Mutating a minibinder against an Ead/Ea22-like protein

The target is an Ead/Ea22-like family protein from Enterobacteriaceae.

Target sequence: MESNIKGLVAAGHEMASELKAECGAVDMRSVAKLISYLATQLEVQLVRANALAAENALARKAVQAFCDVVGDSTEVICEEIGRDGVLVILEAMKATGNMPATDAFLAEVRAQGVELLREHPAIQICSLTHVCDEFAAQLRQGEAV

Starting binder: MTLREVIEYLSEPLQEFLEMAIDKVNDRAESGTISREKAEEKSAKFRALMEKSANATSVEELIEIFKQMVRVLRSR

Modelled complex:
Amino acid sequence: MESNIKGLVAAGHEMASELKAECGAVDMRSVAKLISYLATQLEVQLVRANALAAENALARKAVQAFCDVVGDSTEVICEEIGRDGVLVILEAMKATGNMPATDAFLAEVRAQGVELLREHPAIQICSLTHVCDEFAAQLRQGEAV
Amino acid sequence: MTLREVIEYLSEPLQEFLEMAIDKVNDRAESGTISREKAEEKSAKFRALMEKSANATSVEELIEIFKQMVRVLRSR
């Protein structure tokens, strides 16, 4: 379940409630267009997040394949080059440890997508920027399921 | 990290390996362990691999460069 979709559904309901309270007469075509726009932007962000997650997984596999080949050659490196060559091997193996886990990467990309939506004029006119900011923070912490 | 960033990150240790291999081959020639002609042959191969690693466009290419470096190191 994508928690980004739950957050935008909640924002849509809050926006509709505020429009009814402030205007009295609501232009349903304008609300429907806004809801369709937000749903489209959610889908764009989901597709982007999934593409970036796939690229990160490929990069992690590539780094691991490289480190495996280097590690399998440790004996030859030590015999032919010496201790300094082993130290270079150890630094190359740190590459895997420096790459974020796929879940953390997805959380950050999704939070950044929500932050882009806070800049939309409809979100700002309806005073919903605080909802976007709170949701982005929850996505970074892994609390918005 | 993008794949391009991974390639750049990994090429640095590979170039360090190749620099160390060149230094080692020169030391062996100075001590008489191998001929100067053999040392020059290996050093040229390592320098060609350094150029390939600087221009690599895939991690598979870096892996192949590393494997070729090991083959040159093992050759007598």

All structures and binding outcomes here are computed predictions, and none has been measured.

1. Looking at p.Leu10Tyr with p.Met20Asn, the predicted binding verdict is unfavorable. In the binder's first helix, Leu10 rests against target Phe66, and Met20 against target Ile81, Asp84 and Val88. The variant cannot be placed reliably, so either added bulk or lost hydrophobic surface could be responsible. The starting design remains the baseline.

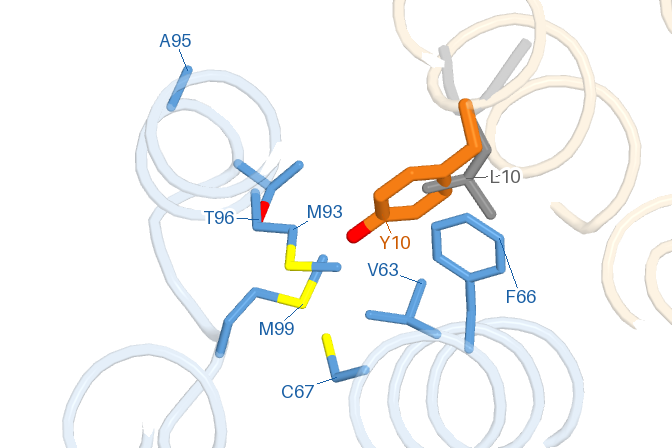
The p.Leu10Tyr site, with the old side chain gray, the new one orange and target residues, including Val63 and Phe66, blue. Only one of the repeated predictions is pictured each time, with dashes for its possible hydrogen bonds; only those that persist from model to model count as bonds in the text.

2. With p.Thr2Asn, p.Tyr9Phe and p.Leu73His, affinity is expected to decrease. The original residues meet target Glu55, Ala95 and the Glu80/Ile81 pair, respectively. Histidine may cover Ile81 less well than leucine, but no dependable complex emerges to check this.

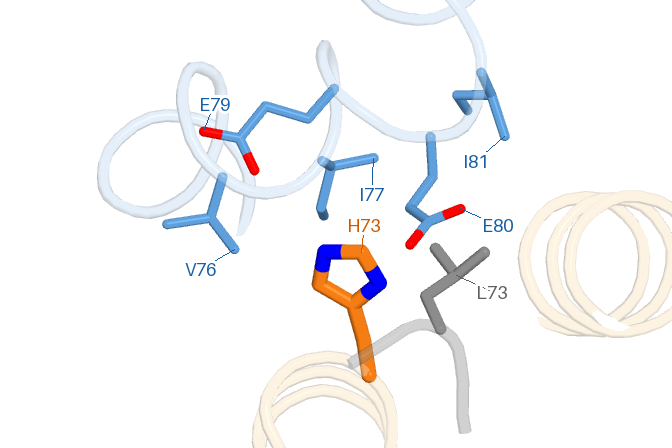
Mutation p.Leu73His beside target Glu80 and Ile81.

3. In terms of predicted binding, p.Leu3Val leaves the binder on par with the baseline. Leucine sits against target Ala59, whereas the shorter valine only grazes Glu55, Leu58 and Ala59. A new contact between binder Met20 and target Gly85 may compensate. Leu3 stays.

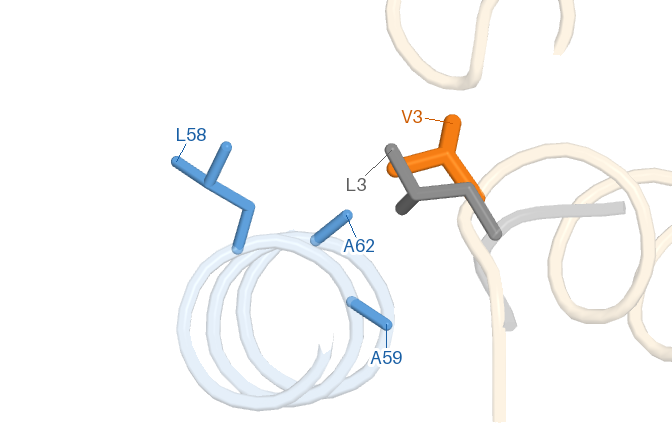
Mutation p.Leu3Val beside target Leu58, Ala59 and Ala62.

4. The modelled interface after p.Phe17Leu is plausibly more stable. Midway along the first helix, leucine keeps the ring's contacts with target Gly85 and Val88 but gives up Val70 and Ile89. Those losses do not explain the gain. This becomes the baseline.

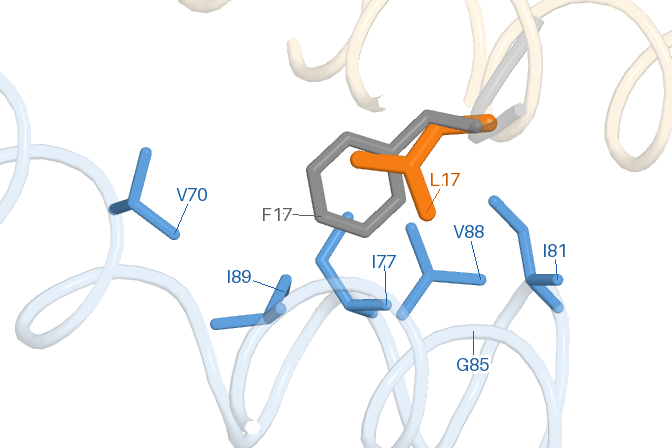
Mutation p.Phe17Leu among target Val70, Gly85, Val88 and Ile89.

5. The p.Leu10Ser variant is predicted to bind less strongly than the baseline. Serine still touches target Phe66, but binder Tyr9 loses its hydrogen bond to the backbone of target Ala92. So small a polar side chain probably covers the aromatic ring poorly.

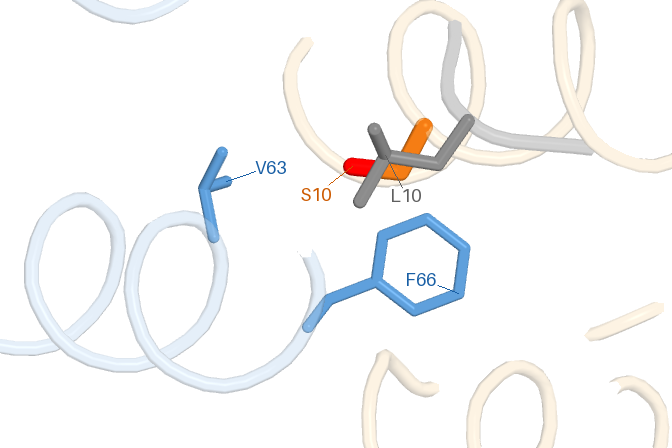
Mutation p.Leu10Ser beside target Val63 and Phe66.

6. For p.Pro13Leu, p.Leu17Glu and p.Lys24Phe, the computed verdict is strongly unfavorable. In the baseline, Pro13 meets target Ala92, Leu17 meets target Gly85 and Val88, and Lys24 meets target Ile81. The variant has no trustworthy placement. I suspect the cost of burying a carboxylate at position 17, though that mutation is not isolated.

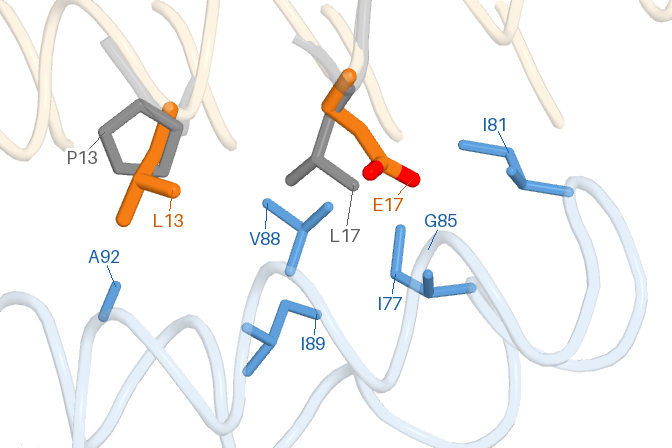
Mutations p.Leu17Glu and p.Pro13Leu, overlaid on the earlier pose, near target Gly85, Val88 and Ala92.

7. With p.Arg28Glu, p.Val70Ala and p.Leu73Ile, predicted affinity falls sharply. Binder Arg28 forms a salt bridge with target Glu80 and hydrogen-bonds to its backbone. On the third helix, binder Val70 skims target Ser73 and Val76, while Leu73 leans on target Glu80 and Ile81. Reversing the charge could repel Glu80, but the new geometry is unresolved.

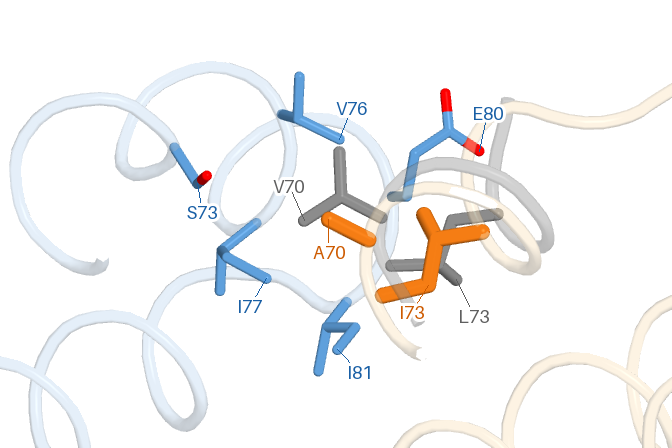
Mutations p.Leu73Ile and p.Val70Ala near target Ser73, Val76, Glu80 and Ile81.

8. In terms of modelled binding, p.Leu3Met makes the binder superior to the baseline. Methionine retains contact with target Leu58 and Ala59 and adds Ala62, presumably because its longer, flexible chain reaches farther along this nonpolar surface. It is carried forward.

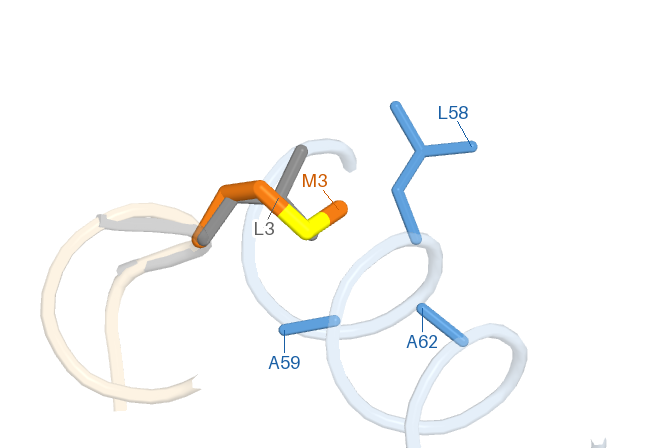
Mutation p.Leu3Met beside target Leu58, Ala59 and Ala62.

9. The interface after p.Met1Trp and p.Lys24Tyr is predicted to be far less stable. At the binder's N-terminus, tryptophan touches target Met99 as methionine does. Tyr24 leaves target Ile81 to lie against and hydrogen-bond with Glu80, while binder Arg28 loses both its salt bridge and its hydrogen bond there. Tyrosine may be displacing a more valuable partner.

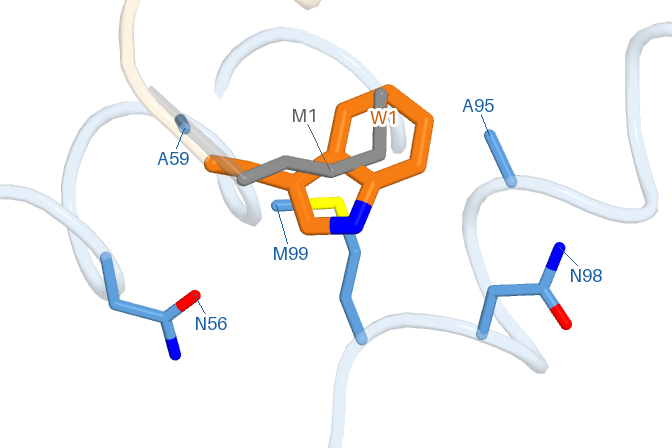
Mutation p.Met1Trp near target Asn56, Ala59 and Met99.

10. The variant with p.Val6Ala and p.Met20Leu seems, as modelled, to bind more strongly than the baseline. Ala6 loosens valine's contact with target Ala59 and Val63, and Leu20 keeps target Ile81 and Asp84 but drops Val88. Meanwhile, binder Met1 gains target Ala59 and a backbone hydrogen bond to Asn56, and binder Leu10 reaches target Val63. The helix may be settling differently. Both mutations are kept.

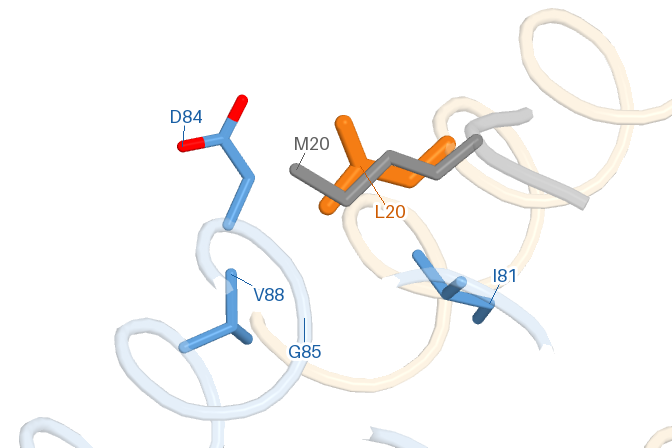
Mutation p.Met20Leu near target Ile81, Asp84 and Val88.

11. Looking at p.Leu10Phe with p.Phe66Ile, the predicted verdict is very unfavorable. Phe10 adds target Ala92 and Thr96 to Val63 and Phe66. The binder's own Phe66 spans target Val69, Val70, Ser73 and Ile77, whereas isoleucine reaches only target Phe66 and Val69. Other binder residues pick up target Ile77 and Ile81, and Met1 loses target Ala59. The new contacts may not make up for losing that broad ring, or Phe10 may be too bulky.

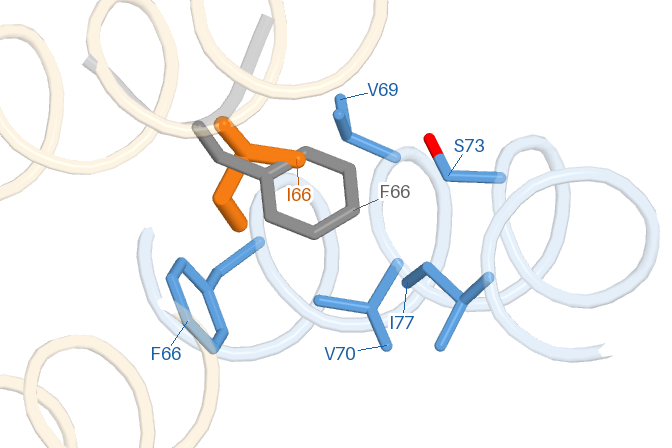
Binder mutation p.Phe66Ile facing target Phe66, Val69, Val70, Ser73 and Ile77.

12. With p.Met3Tyr, p.Pro13Met and p.Ala21Met, affinity is expected to drop steeply. Tyr3 keeps the backbone hydrogen bond to target Glu55 but loses Ala59, which binder Ala6 picks up. Met13 adds target Phe66, and Met21 closes onto target Ile81. These contacts offer no clear reason for so large a loss.

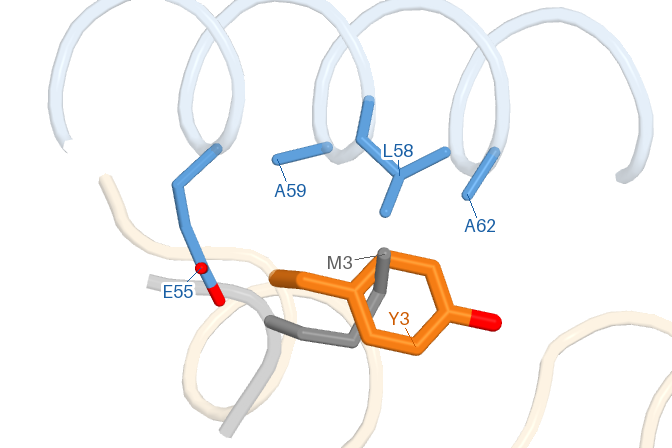
Mutation p.Met3Tyr beside target Glu55, Leu58, Ala59 and Ala62.

13. In predicted binding, p.Leu17Arg with p.Leu20Phe makes the binder far inferior to the baseline. The leucines cover target Ile81, Asp84, Gly85 and Val88, and their replacements yield no credible complex. A charge and a rigid ring probably fit this largely nonpolar patch badly.

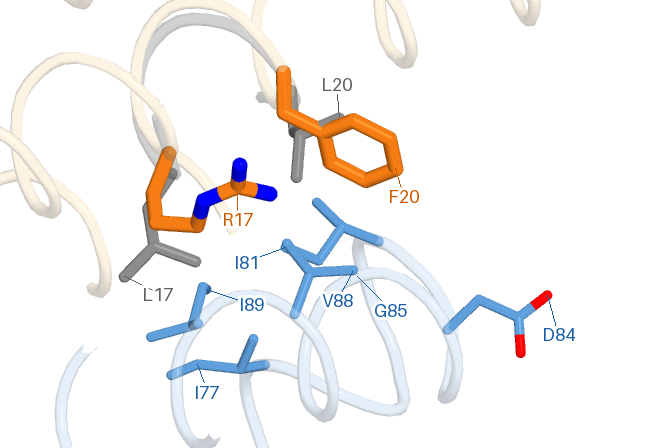
Mutations p.Leu17Arg and p.Leu20Phe near target Ile81, Asp84, Gly85 and Val88.

14. The computed interface after p.Leu10Val, p.Lys24Val and p.Leu73Asn is much less stable. Beforehand, Leu10 contacts target Val63 and Phe66, and Leu73 contacts target Glu80 and Ile81, which binder Lys24 just brushes. The variant's position is uncertain, but losing Leu73 is a feature shared with steps 2 and 7.

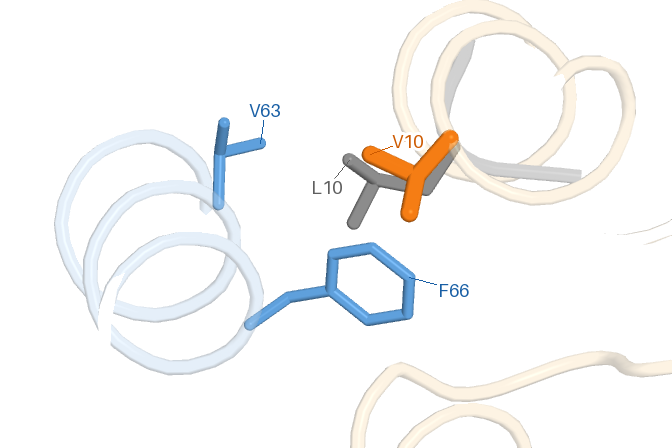
Mutation p.Leu10Val, overlaid on the earlier pose, beside target Val63 and Phe66.

15. The variant with p.Tyr9Gln, p.Leu10Thr and p.Leu62Asn is predicted to bind more strongly than the baseline. Gln9 gives up tyrosine's hydrogen bonds to the backbone of target Ala92 and Thr96 and makes only glancing contact. Thr10 retains target Val63 and Phe66, and Asn62, on the third helix, still touches that ring. Binder Ala6 gains target Ala59, while Met3 loses target Ala62. The improvement is not obvious from these exchanges, but all three mutations join the baseline.

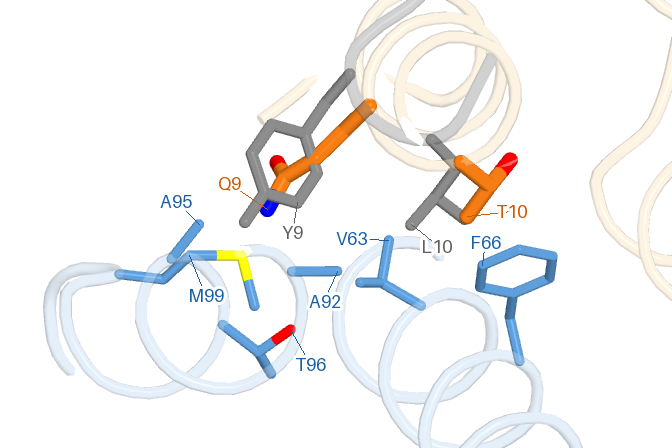
Mutations p.Tyr9Gln and p.Leu10Thr near target Val63, Phe66, Ala92 and Thr96.

16. For p.Leu17Phe, the predicted binding verdict is neutral. The restored ring regains target Val70 and Ile89 alongside Gly85 and Val88, without evident benefit. Leucine stays, though its advantage in step 4 apparently depends on the surrounding sequence.

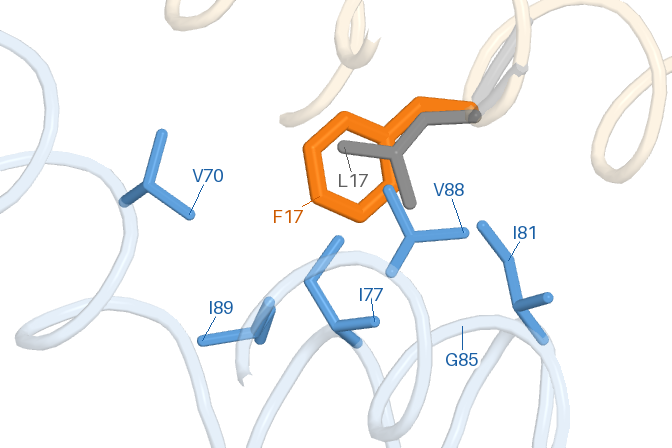
Mutation p.Leu17Phe among target Val70, Gly85, Val88 and Ile89.

17. With p.Ile63Trp, affinity is expected to decrease greatly. From the third helix, Ile63 fits against target Ala65, Phe66 and Val69. With tryptophan, no reliable binding mode appears, suggesting that the indole is too large for this site.

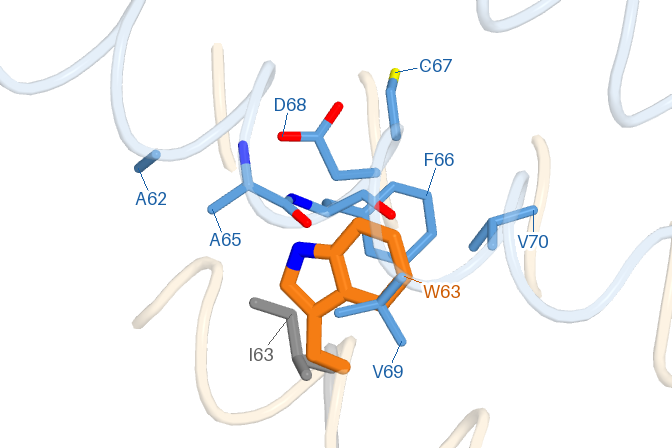
Mutation p.Ile63Trp, overlaid on the earlier pose, near target Ala65, Phe66 and Val69.

The best design comes from step 15 and is predicted to bind far better than the start. It carries p.Leu3Met, p.Val6Ala, p.Tyr9Gln, p.Leu10Thr, p.Phe17Leu, p.Met20Leu and p.Leu62Asn.

Final binder: MTMREAIEQTSEPLQELLELAIDKVNDRAESGTISREKAEEKSAKFRALMEKSANATSVEENIEIFKQMVRVLRSR

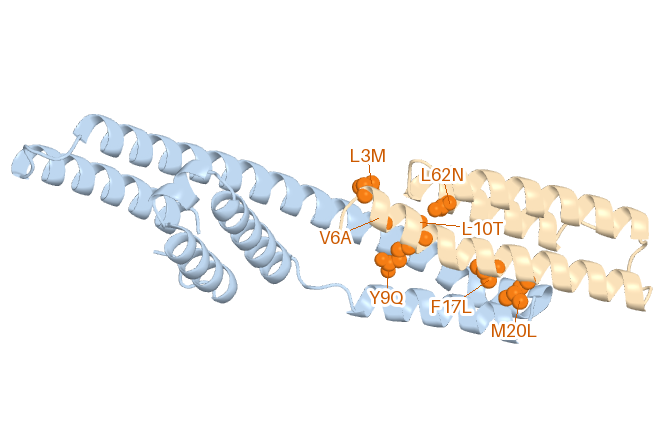
The final complex, with the target pale blue, the binder pale orange and side chains that differ from the start as orange spheres.

The predictions favor moderately sized nonpolar side chains along the binder's first helix: Met3 against target Leu58 and Ala59, Leu17 (or, in the final setting, phenylalanine) against target Gly85 and Val88, and Leu20 against target Ile81. On the third helix, they favor keeping Ile63, Phe66 and Leu73 over the target surface from Ala65 to Ile81. Binder Arg28 and Arg76 supply positive partners for target Glu80. Alanine at binder position 6 and neutral polar residues at 9, 10 and 62 do well in combination, although serine alone at 10 does not.

The clearest thing to avoid is tryptophan at binder position 63. Combined mutations also argue, less directly, against charge at 17, aromatic rings at 3, 10, 20 or 24, and disrupting the link between binder Arg28 and target Glu80. Extra contacts alone do not ensure stronger predicted binding.